Biochemist: The starting design is a nanobody against a bleomycin resistance protein from the Terrabacteria group.

The target is MKFNALIPELSVKDIKKSKWFYIEIIGFQLEYERTDDKFAFLSLNGAQIMIEEVNGFWNTGVLEYPFGRGINFQILTNDIQPIVERLIQNEFLLFREPTVNEYKSKHNLIKELEFLVQDPDGYLLRFSQESSS

The nanobody is EVQLVESGGRLVRTGGSLRLSCAASGRIFDANVMGWFRQAPGKEREVVAAINRNTDSTWHADFVKGRFTISRDNAKNTVYLQMNSLKPEDTAVYYCAATNGVYLKSEEYDYWGQGTQVTVSS

Here is the predicted structure of the unmutated complex.
Amino acid sequence: MKFNALIPELSVKDIKKSKWFYIEIIGFQLEYERTDDKFAFLSLNGAQIMIEEVNGFWNTGVLEYPFGRGINFQILTNDIQPIVERLIQNEFLLFREPTVNEYKSKHNLIKELEFLVQDPDGYLLRFSQESSS
Amino acid sequence: EVQLVESGGRLVRTGGSLRLSCAASGRIFDANVMGWFRQAPGKEREVVAAINRNTDSTWHADFVKGRFTISRDNAKNTVYLQMNSLKPEDTAVYYCAATNGVYLKSEEYDYWGQGTQVTVSS
Repeated sequence: MKFNALIPELSVKDIKKSKWFYIEIIGFQLEYERTDDKFAFLSLNGAQIMIEEVNGFWNTGVLEYPFGRGINFQILTNDIQPIVERLIQNEFLLFREPTVNEYKSKHNLIKELEFLVQDPDGYLLRFSQESSS
Repeated sequence: EVQLVESGGRLVRTGGSLRLSCAASGRIFDANVMGWFRQAPGKEREVVAAINRNTDSTWHADFVKGRFTISRDNAKNTVYLQMNSLKPEDTAVYYCAATNGVYLKSEEYDYWGQGTQVTVSS
């Protein structure tokens, strides 16, 4: 398995609930896990994250919901709609509904279709589908 | 501890309007999402609308879209449900609830008010 140069590790309150969210709802692949450590390594289209149940080792301060304050994780995907549909079917409130954003880059218009959702611990995920135009 | 207190429920005529309020006190200030649920006689409790207290994100059930609007006043720790174009089928006890998650399912809510009765007559 080839590791990315940057792999975030997220402390979570309940590894079983987070695995269900990332794998079944979002669609991450479980690459491997260490069950006794309550740890999982996940991937989606080349993005890699680790989740581990809170054990104090990574605490840089008191952990209070929402976790990951001030951070968002942008995850590029070819199609956001299946993810949005599974979230709605499982009765999640999105942080922001699918929206087209336009950016200028040196005289080019770049269009992104994206939505935002918090995971069970409040980590902010930003799923983006780039549309050329 | 944590308390949610609903107010504003009353009898109104079909087509009328009503605003419900839910005041939160205690440690509920840390709750991420607040929601309005309703339960009509002989029916299961159902989610009406939900709002993230820290963002502009809202959700409304299809059966109330265009008629009901959830909103918040964080300075007062209060969430509102503006109900317009009321129908007899909107008759129910309306409950305010709160969770530290991002959920719409009633079983994921930790704190509940005692409810306020809304009755819509023909």

How does it sit?

Structural biologist: Numbering each chain sequentially, Val102 and Leu104 in CDR3 pair backbones with Leu93 and Glu91 in a target loop. The binder's Tyr103 rests against target Lys17 and Phe92, CDR1 reaches target Tyr65, and CDR2 meets target Phe95. These structures and all the binding effects, however plausible, are computed, not measured.

Biochemist: Taking that as the template, what about asparagine in place of Leu104 and tyrosine in place of Glu108?

Structural biologist: Leu104 lies against target Glu91, and Glu108 forms a salt bridge with target Lys17. Predicted binding is far weaker, with no reliable pose. Losing either the nonpolar surface or the charge pair could be responsible.

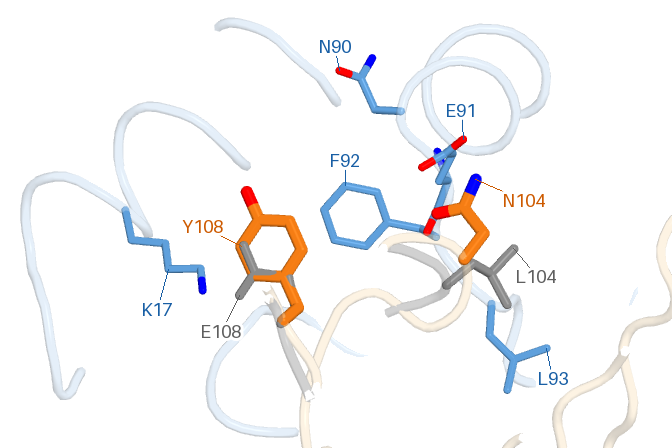
Asn104 and Tyr108 laid onto the earlier pose near target Lys17 and Glu91, with old side chains gray, new ones orange and target residues blue. In every panel, a dashed line is a polar contact in that particular model; the text goes by what most predictions agree on, which may be fewer bonds.

Biochemist: Phenylalanine in place of Ser57, with tryptophan in place of Asn100?

Structural biologist: Ser57 in CDR2 hydrogen-bonds to the target backbone at Leu94 and Phe95, while Asn100 in CDR3 grazes target Tyr65. The calculation disfavors this candidate and cannot place it confidently. The missing hydroxyl or the added bulk may be to blame.

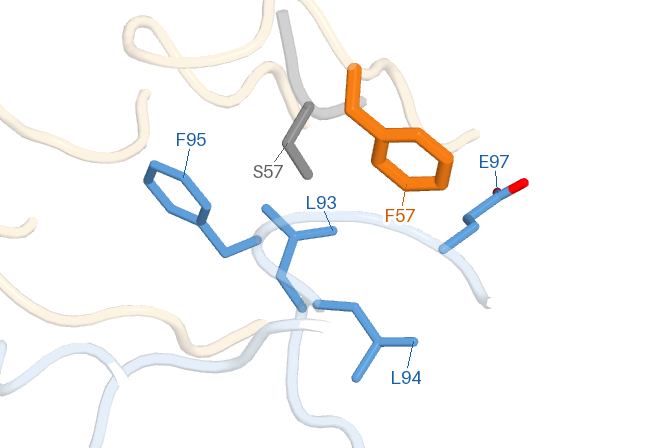
Phenylalanine in place of Ser57, near target Leu94 and Phe95.

Biochemist: Arginine in place of Asn52, and glutamate in place of Asn100?

Structural biologist: Asn52 in CDR2 only brushes target Leu93 and Gln118, as Asn100 does Tyr65. Predicted affinity falls, and the pose is uncertain. Long, charged side chains may fit poorly here.

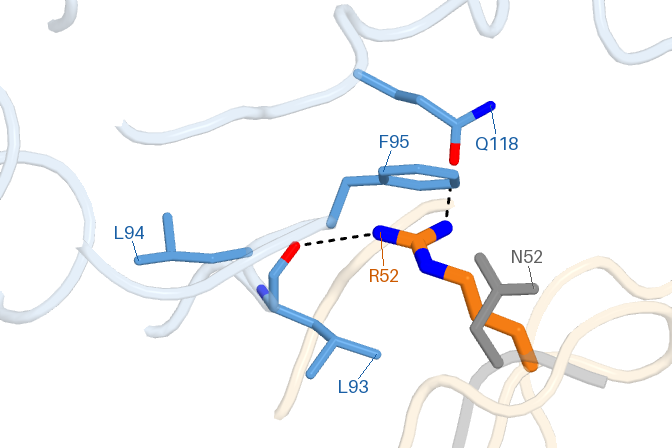
Arginine in place of Asn52, near target Leu93 and Gln118.

Biochemist: What does isoleucine in place of Ala31 do?

Structural biologist: This CDR1 alanine has no lasting target contact. The edit is predicted to be damaging. No dependable pose emerges, and the contacts don't explain why.

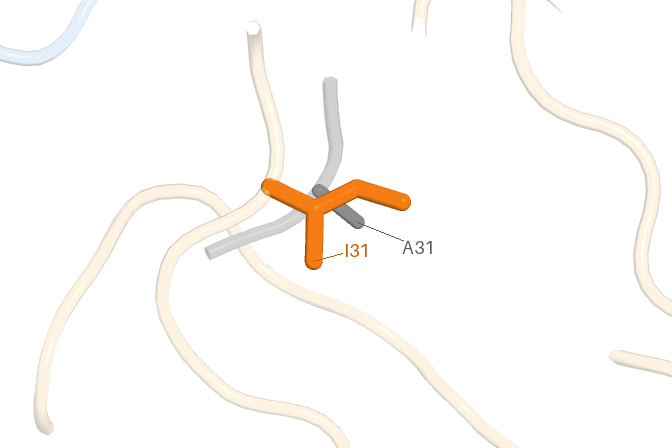
Isoleucine in place of Ala31, with no target residue close enough to draw.

Biochemist: And alanine in place of Gly101, with threonine in place of Lys105?

Structural biologist: In CDR3, Gly101 skims target Tyr65 and Lys105 leans on target Glu91. The pair is predicted to be tolerated, without gain, so the template stays. Both new residues touch those partners lightly. The binder's Trp59 now meets Glu91, perhaps compensating, while Ser57 loses its bond to target Phe95.

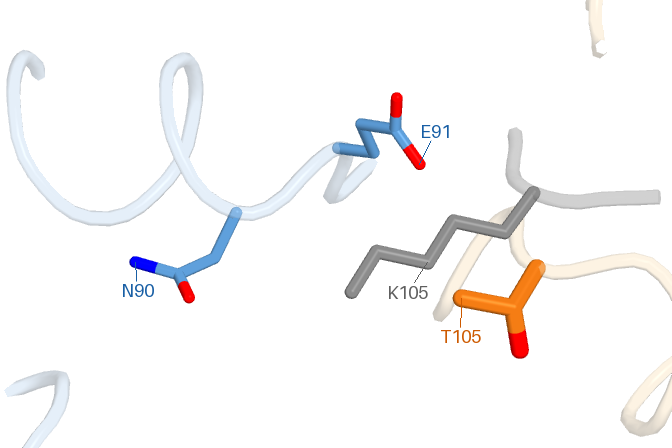
Threonine in place of Lys105, near target Asn90 and Glu91.

Biochemist: Glutamate in place of Asn100, plus leucine in place of Gly101?

Structural biologist: Both original residues sit at the fringe of target Tyr65. This candidate is predicted to bind more weakly. Its placement is unresolved, but this stretch may have little room for larger side chains.

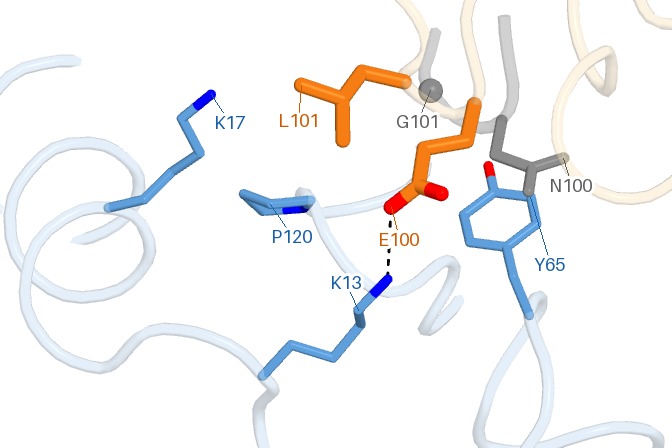
Glu100 and Leu101 on the binder, with target Lys17, Tyr65 and Pro120.

Biochemist: How about alanine in place of Val33?

Structural biologist: Val33 in CDR1 presses against target Leu93. Predicted affinity rises, and this becomes the template. Ala33 hardly reaches Leu93, but binder Trp59 picks up target Glu91, and Tyr103 trades target Lys17 for Trp20. Ser57 loses its bond to target Phe95, and Lys105 its packing against Glu91. The smaller residue may let neighboring loops settle differently.

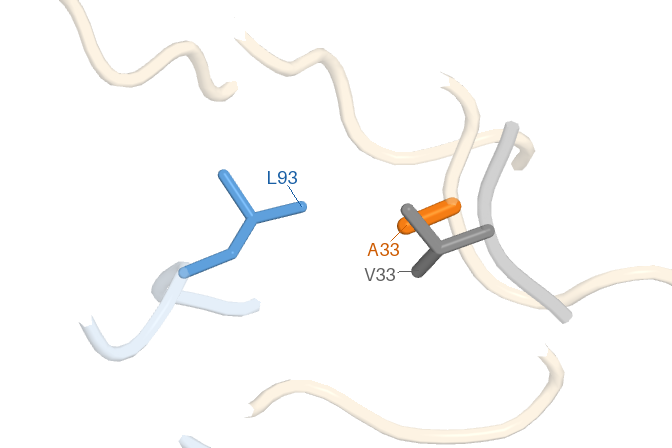
Alanine in place of Val33, beside target Leu93.

Biochemist: On that template, isoleucine in place of Asn52?

Structural biologist: Asn52 now rests on target Leu93. The edit is disfavored by the calculation. Isoleucine touches both Leu93 and Phe95, but other contacts reshuffle: some form, while Asn100 loses a backbone bond to target Tyr65 and Tyr103 leaves target Trp20. That rearrangement may outweigh the extra packing.

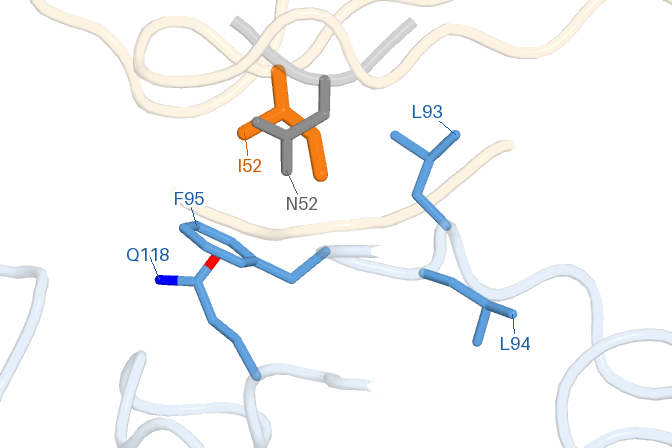
Isoleucine in place of Asn52, near target Leu93 and Phe95.

Biochemist: And arginine in place of Asn52, by itself?

Structural biologist: Starting from the same contact with target Leu93, predicted binding is weaker. Arginine lies against target Leu93 and Phe95 and hydrogen-bonds to Gln118, so the contacts alone don't account for it. Both replacements suggest that compact asparagine fits better.

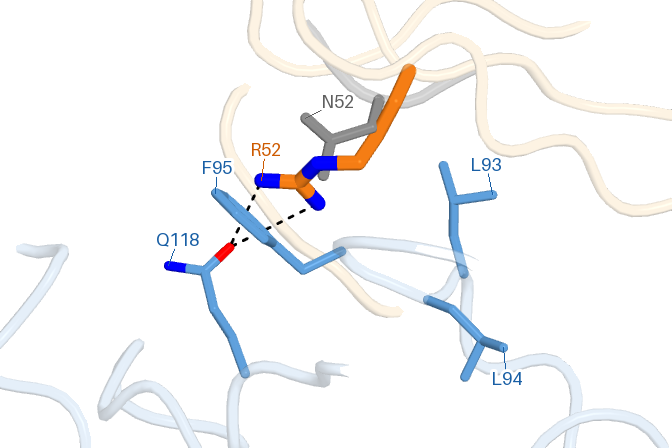
Arginine in place of Asn52, with target Leu93, Phe95 and Gln118.

Biochemist: What about tryptophan in place of Asn100, alone?

Structural biologist: In this template, Asn100 lies against target Tyr65 and makes a backbone hydrogen bond to it. Predicted affinity falls sharply, leaving no trustworthy pose. The indole is probably too large for the space.

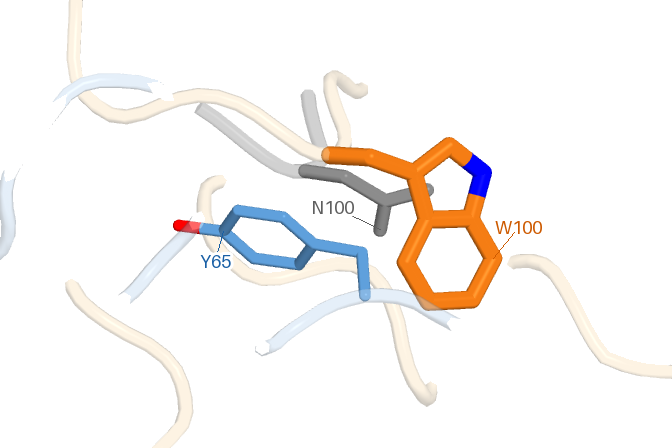
Tryptophan in place of Asn100, beside target Tyr65.

Biochemist: Aspartate in place of Asn32?

Structural biologist: Asn32 in CDR1 sits against target Tyr65 and hydrogen-bonds to both it and Gln118. The edit is predicted to be severely damaging, and the pose becomes uncertain. Aspartate is similar in size, so its charge or the loss of the amide's hydrogen-bond donor is the likely cause.

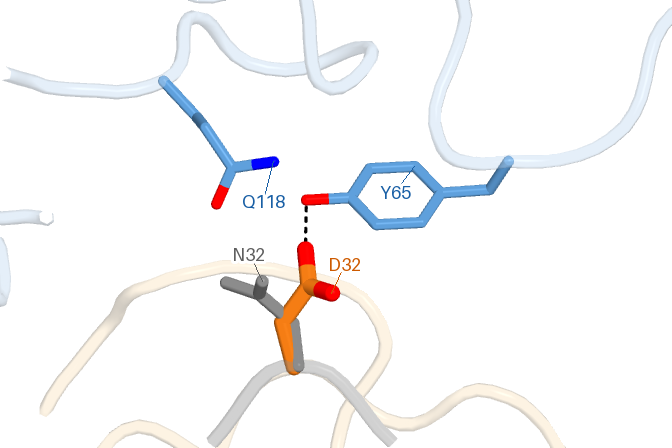
Aspartate in place of Asn32, near target Tyr65 and Gln118.

Biochemist: Glutamine in place of Ser57, together with glutamate in place of Val102?

Structural biologist: Ser57 bonds to the backbone of target Leu94. Val102 pairs with target Leu93 and contacts Phe92 and Gln118. The calculation strongly disfavors this candidate and finds no convincing placement. Partly burying a carboxylate could be costly, though glutamine may also be too long.

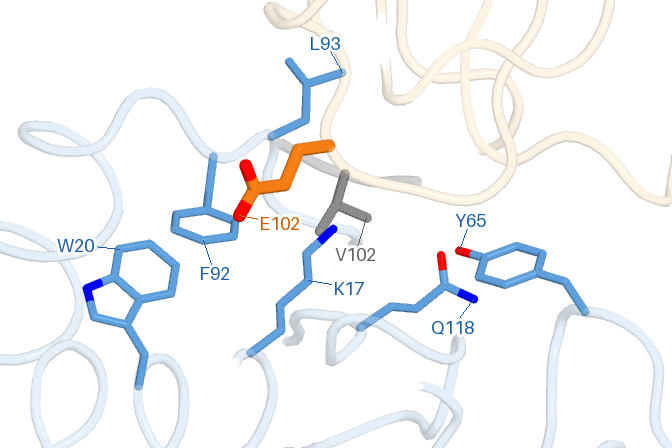
Glutamate in place of Val102, near target Phe92, Leu93 and Gln118.

Biochemist: Threonine in place of Ile28, and phenylalanine in place of Tyr109?

Structural biologist: Neither Ile28 in CDR1 nor Tyr109 in CDR3 holds a steady target contact. Predicted binding is much stronger, and both edits enter the template. The new residues also stay off the target. Val102 gains packing against target Leu93, while Asn100 loses its backbone bond to target Tyr65. An effect on loop shape is possible, but the contacts don't explain the gain, and neither edit can be credited alone.

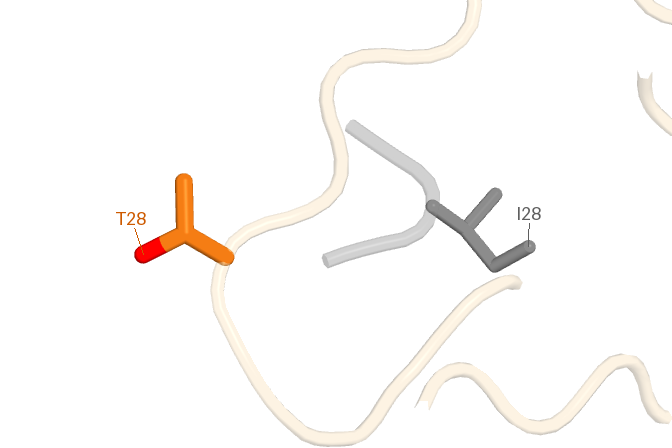
Threonine in place of Ile28, with the old binder laid onto the new pose and no target residue close enough to draw.

Biochemist: What happens with arginine in place of Leu104?

Structural biologist: Leu104 pairs backbones with target Glu91 and nestles against Glu91 and Leu93. This candidate is predicted to bind far more weakly, with no settled pose. Although arginine might pair with the glutamate, the site seems to prefer nonpolar packing, consistent with the earlier asparagine candidate.

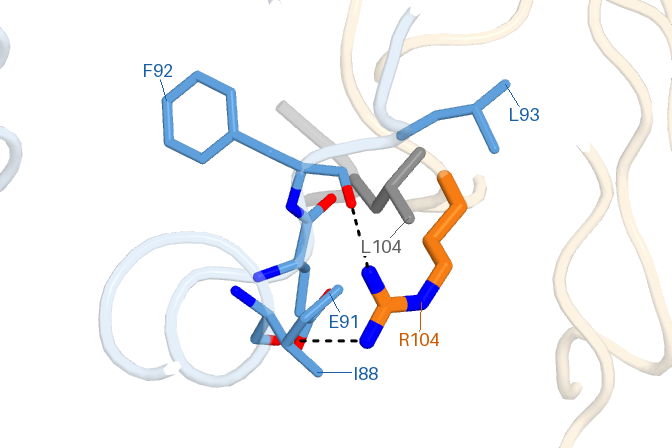
Arginine in place of Leu104, near target Ile88, Glu91 and Leu93.

Biochemist: Glutamate in place of Thr55, with aspartate in place of Asn100?

Structural biologist: Thr55 in CDR2 touches target Phe95 and bonds to its backbone, while Asn100 rests on target Tyr65. Predicted affinity falls. Asp100 keeps that contact and adds a backbone hydrogen bond, but Glu55 loses hold of the target. That loss is a plausible cause, though the edits aren't separated.

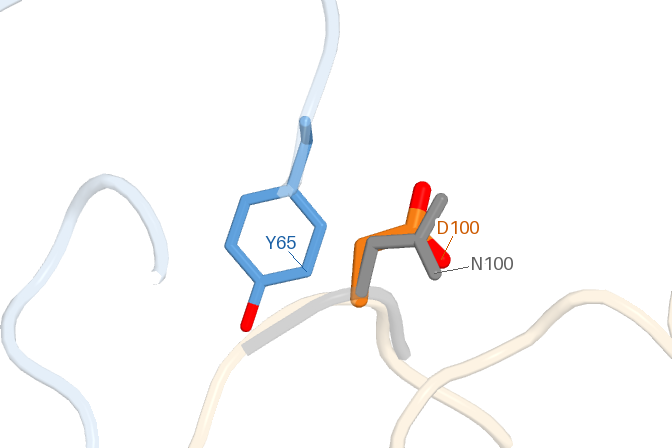
Aspartate in place of Asn100, beside target Tyr65.

Biochemist: Isoleucine in place of Thr99, and asparagine in place of Val102?

Structural biologist: Thr99 in CDR3 has no stable target contact, while Val102 pairs with target Leu93 and touches it and Gln118. The combination is predicted to be advantageous and becomes the template. Asn102 keeps the pairing and packing with Leu93, and adds hydrogen bonds to the target backbone at Leu93 and Gln118. Those bonds may explain the gain, although Ile99, still off the target, could help indirectly.

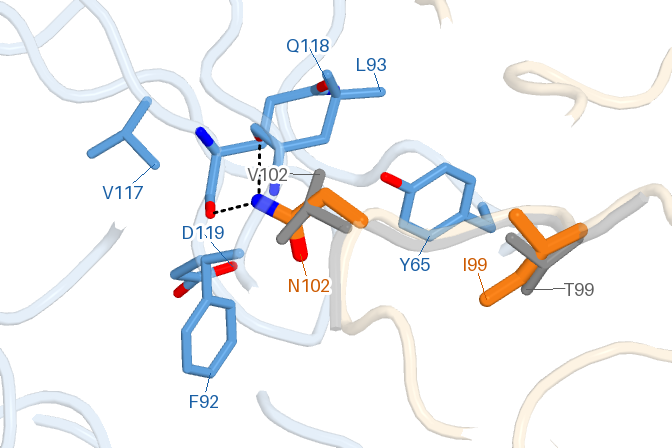
Asn102 and Ile99 on the binder, with target Phe92, Leu93 and Gln118.

Biochemist: Which design is best overall?

Structural biologist: That one, carrying Thr28, Ala33, Ile99, Asn102 and Phe109. It has a confidently modelled interface and is predicted to bind far more tightly than the start.

Its sequence is EVQLVESGGRLVRTGGSLRLSCAASGRTFDANAMGWFRQAPGKEREVVAAINRNTDSTWHADFVKGRFTISRDNAKNTVYLQMNSLKPEDTAVYYCAAINGNYLKSEEFDYWGQGTQVTVSS

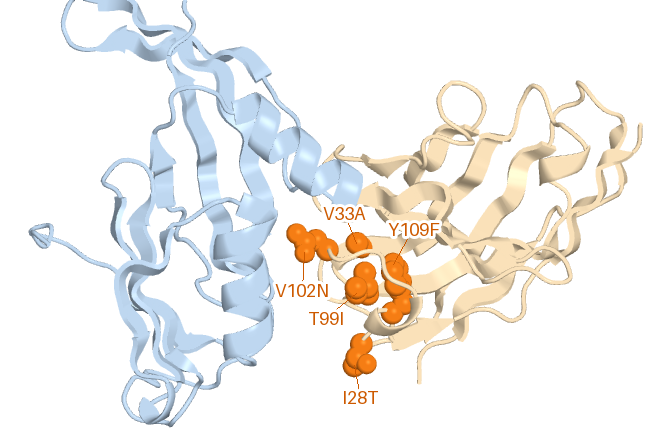
The final complex, with the target pale blue, the binder pale orange and side chains that differ from the start as orange spheres.

Biochemist: So what does this target want from a binder?

Structural biologist: The predictions favor CDR3 backbone pairing with target Glu91 and Leu93, using leucine at binder position 104 and a compact, neutral residue such as asparagine at 102. Around these, aromatic Tyr103 covers target Trp20 and Phe92, and Trp59 meets target Ile88 and Glu91. The binder's Lys105 and Glu108 form salt bridges with target Glu91 and Lys17. Small polar residues complete the interface: Thr55 and Ser57 at the target's Phe95 and Leu94 backbone, and Asn32 and Asn100 at target Tyr65.

The calculations also favor alanine at binder position 33 and, away from the target, Thr28 with Phe109. They disfavor bulk at 31, 52 and 100, aspartate at 32 and arginine at 104.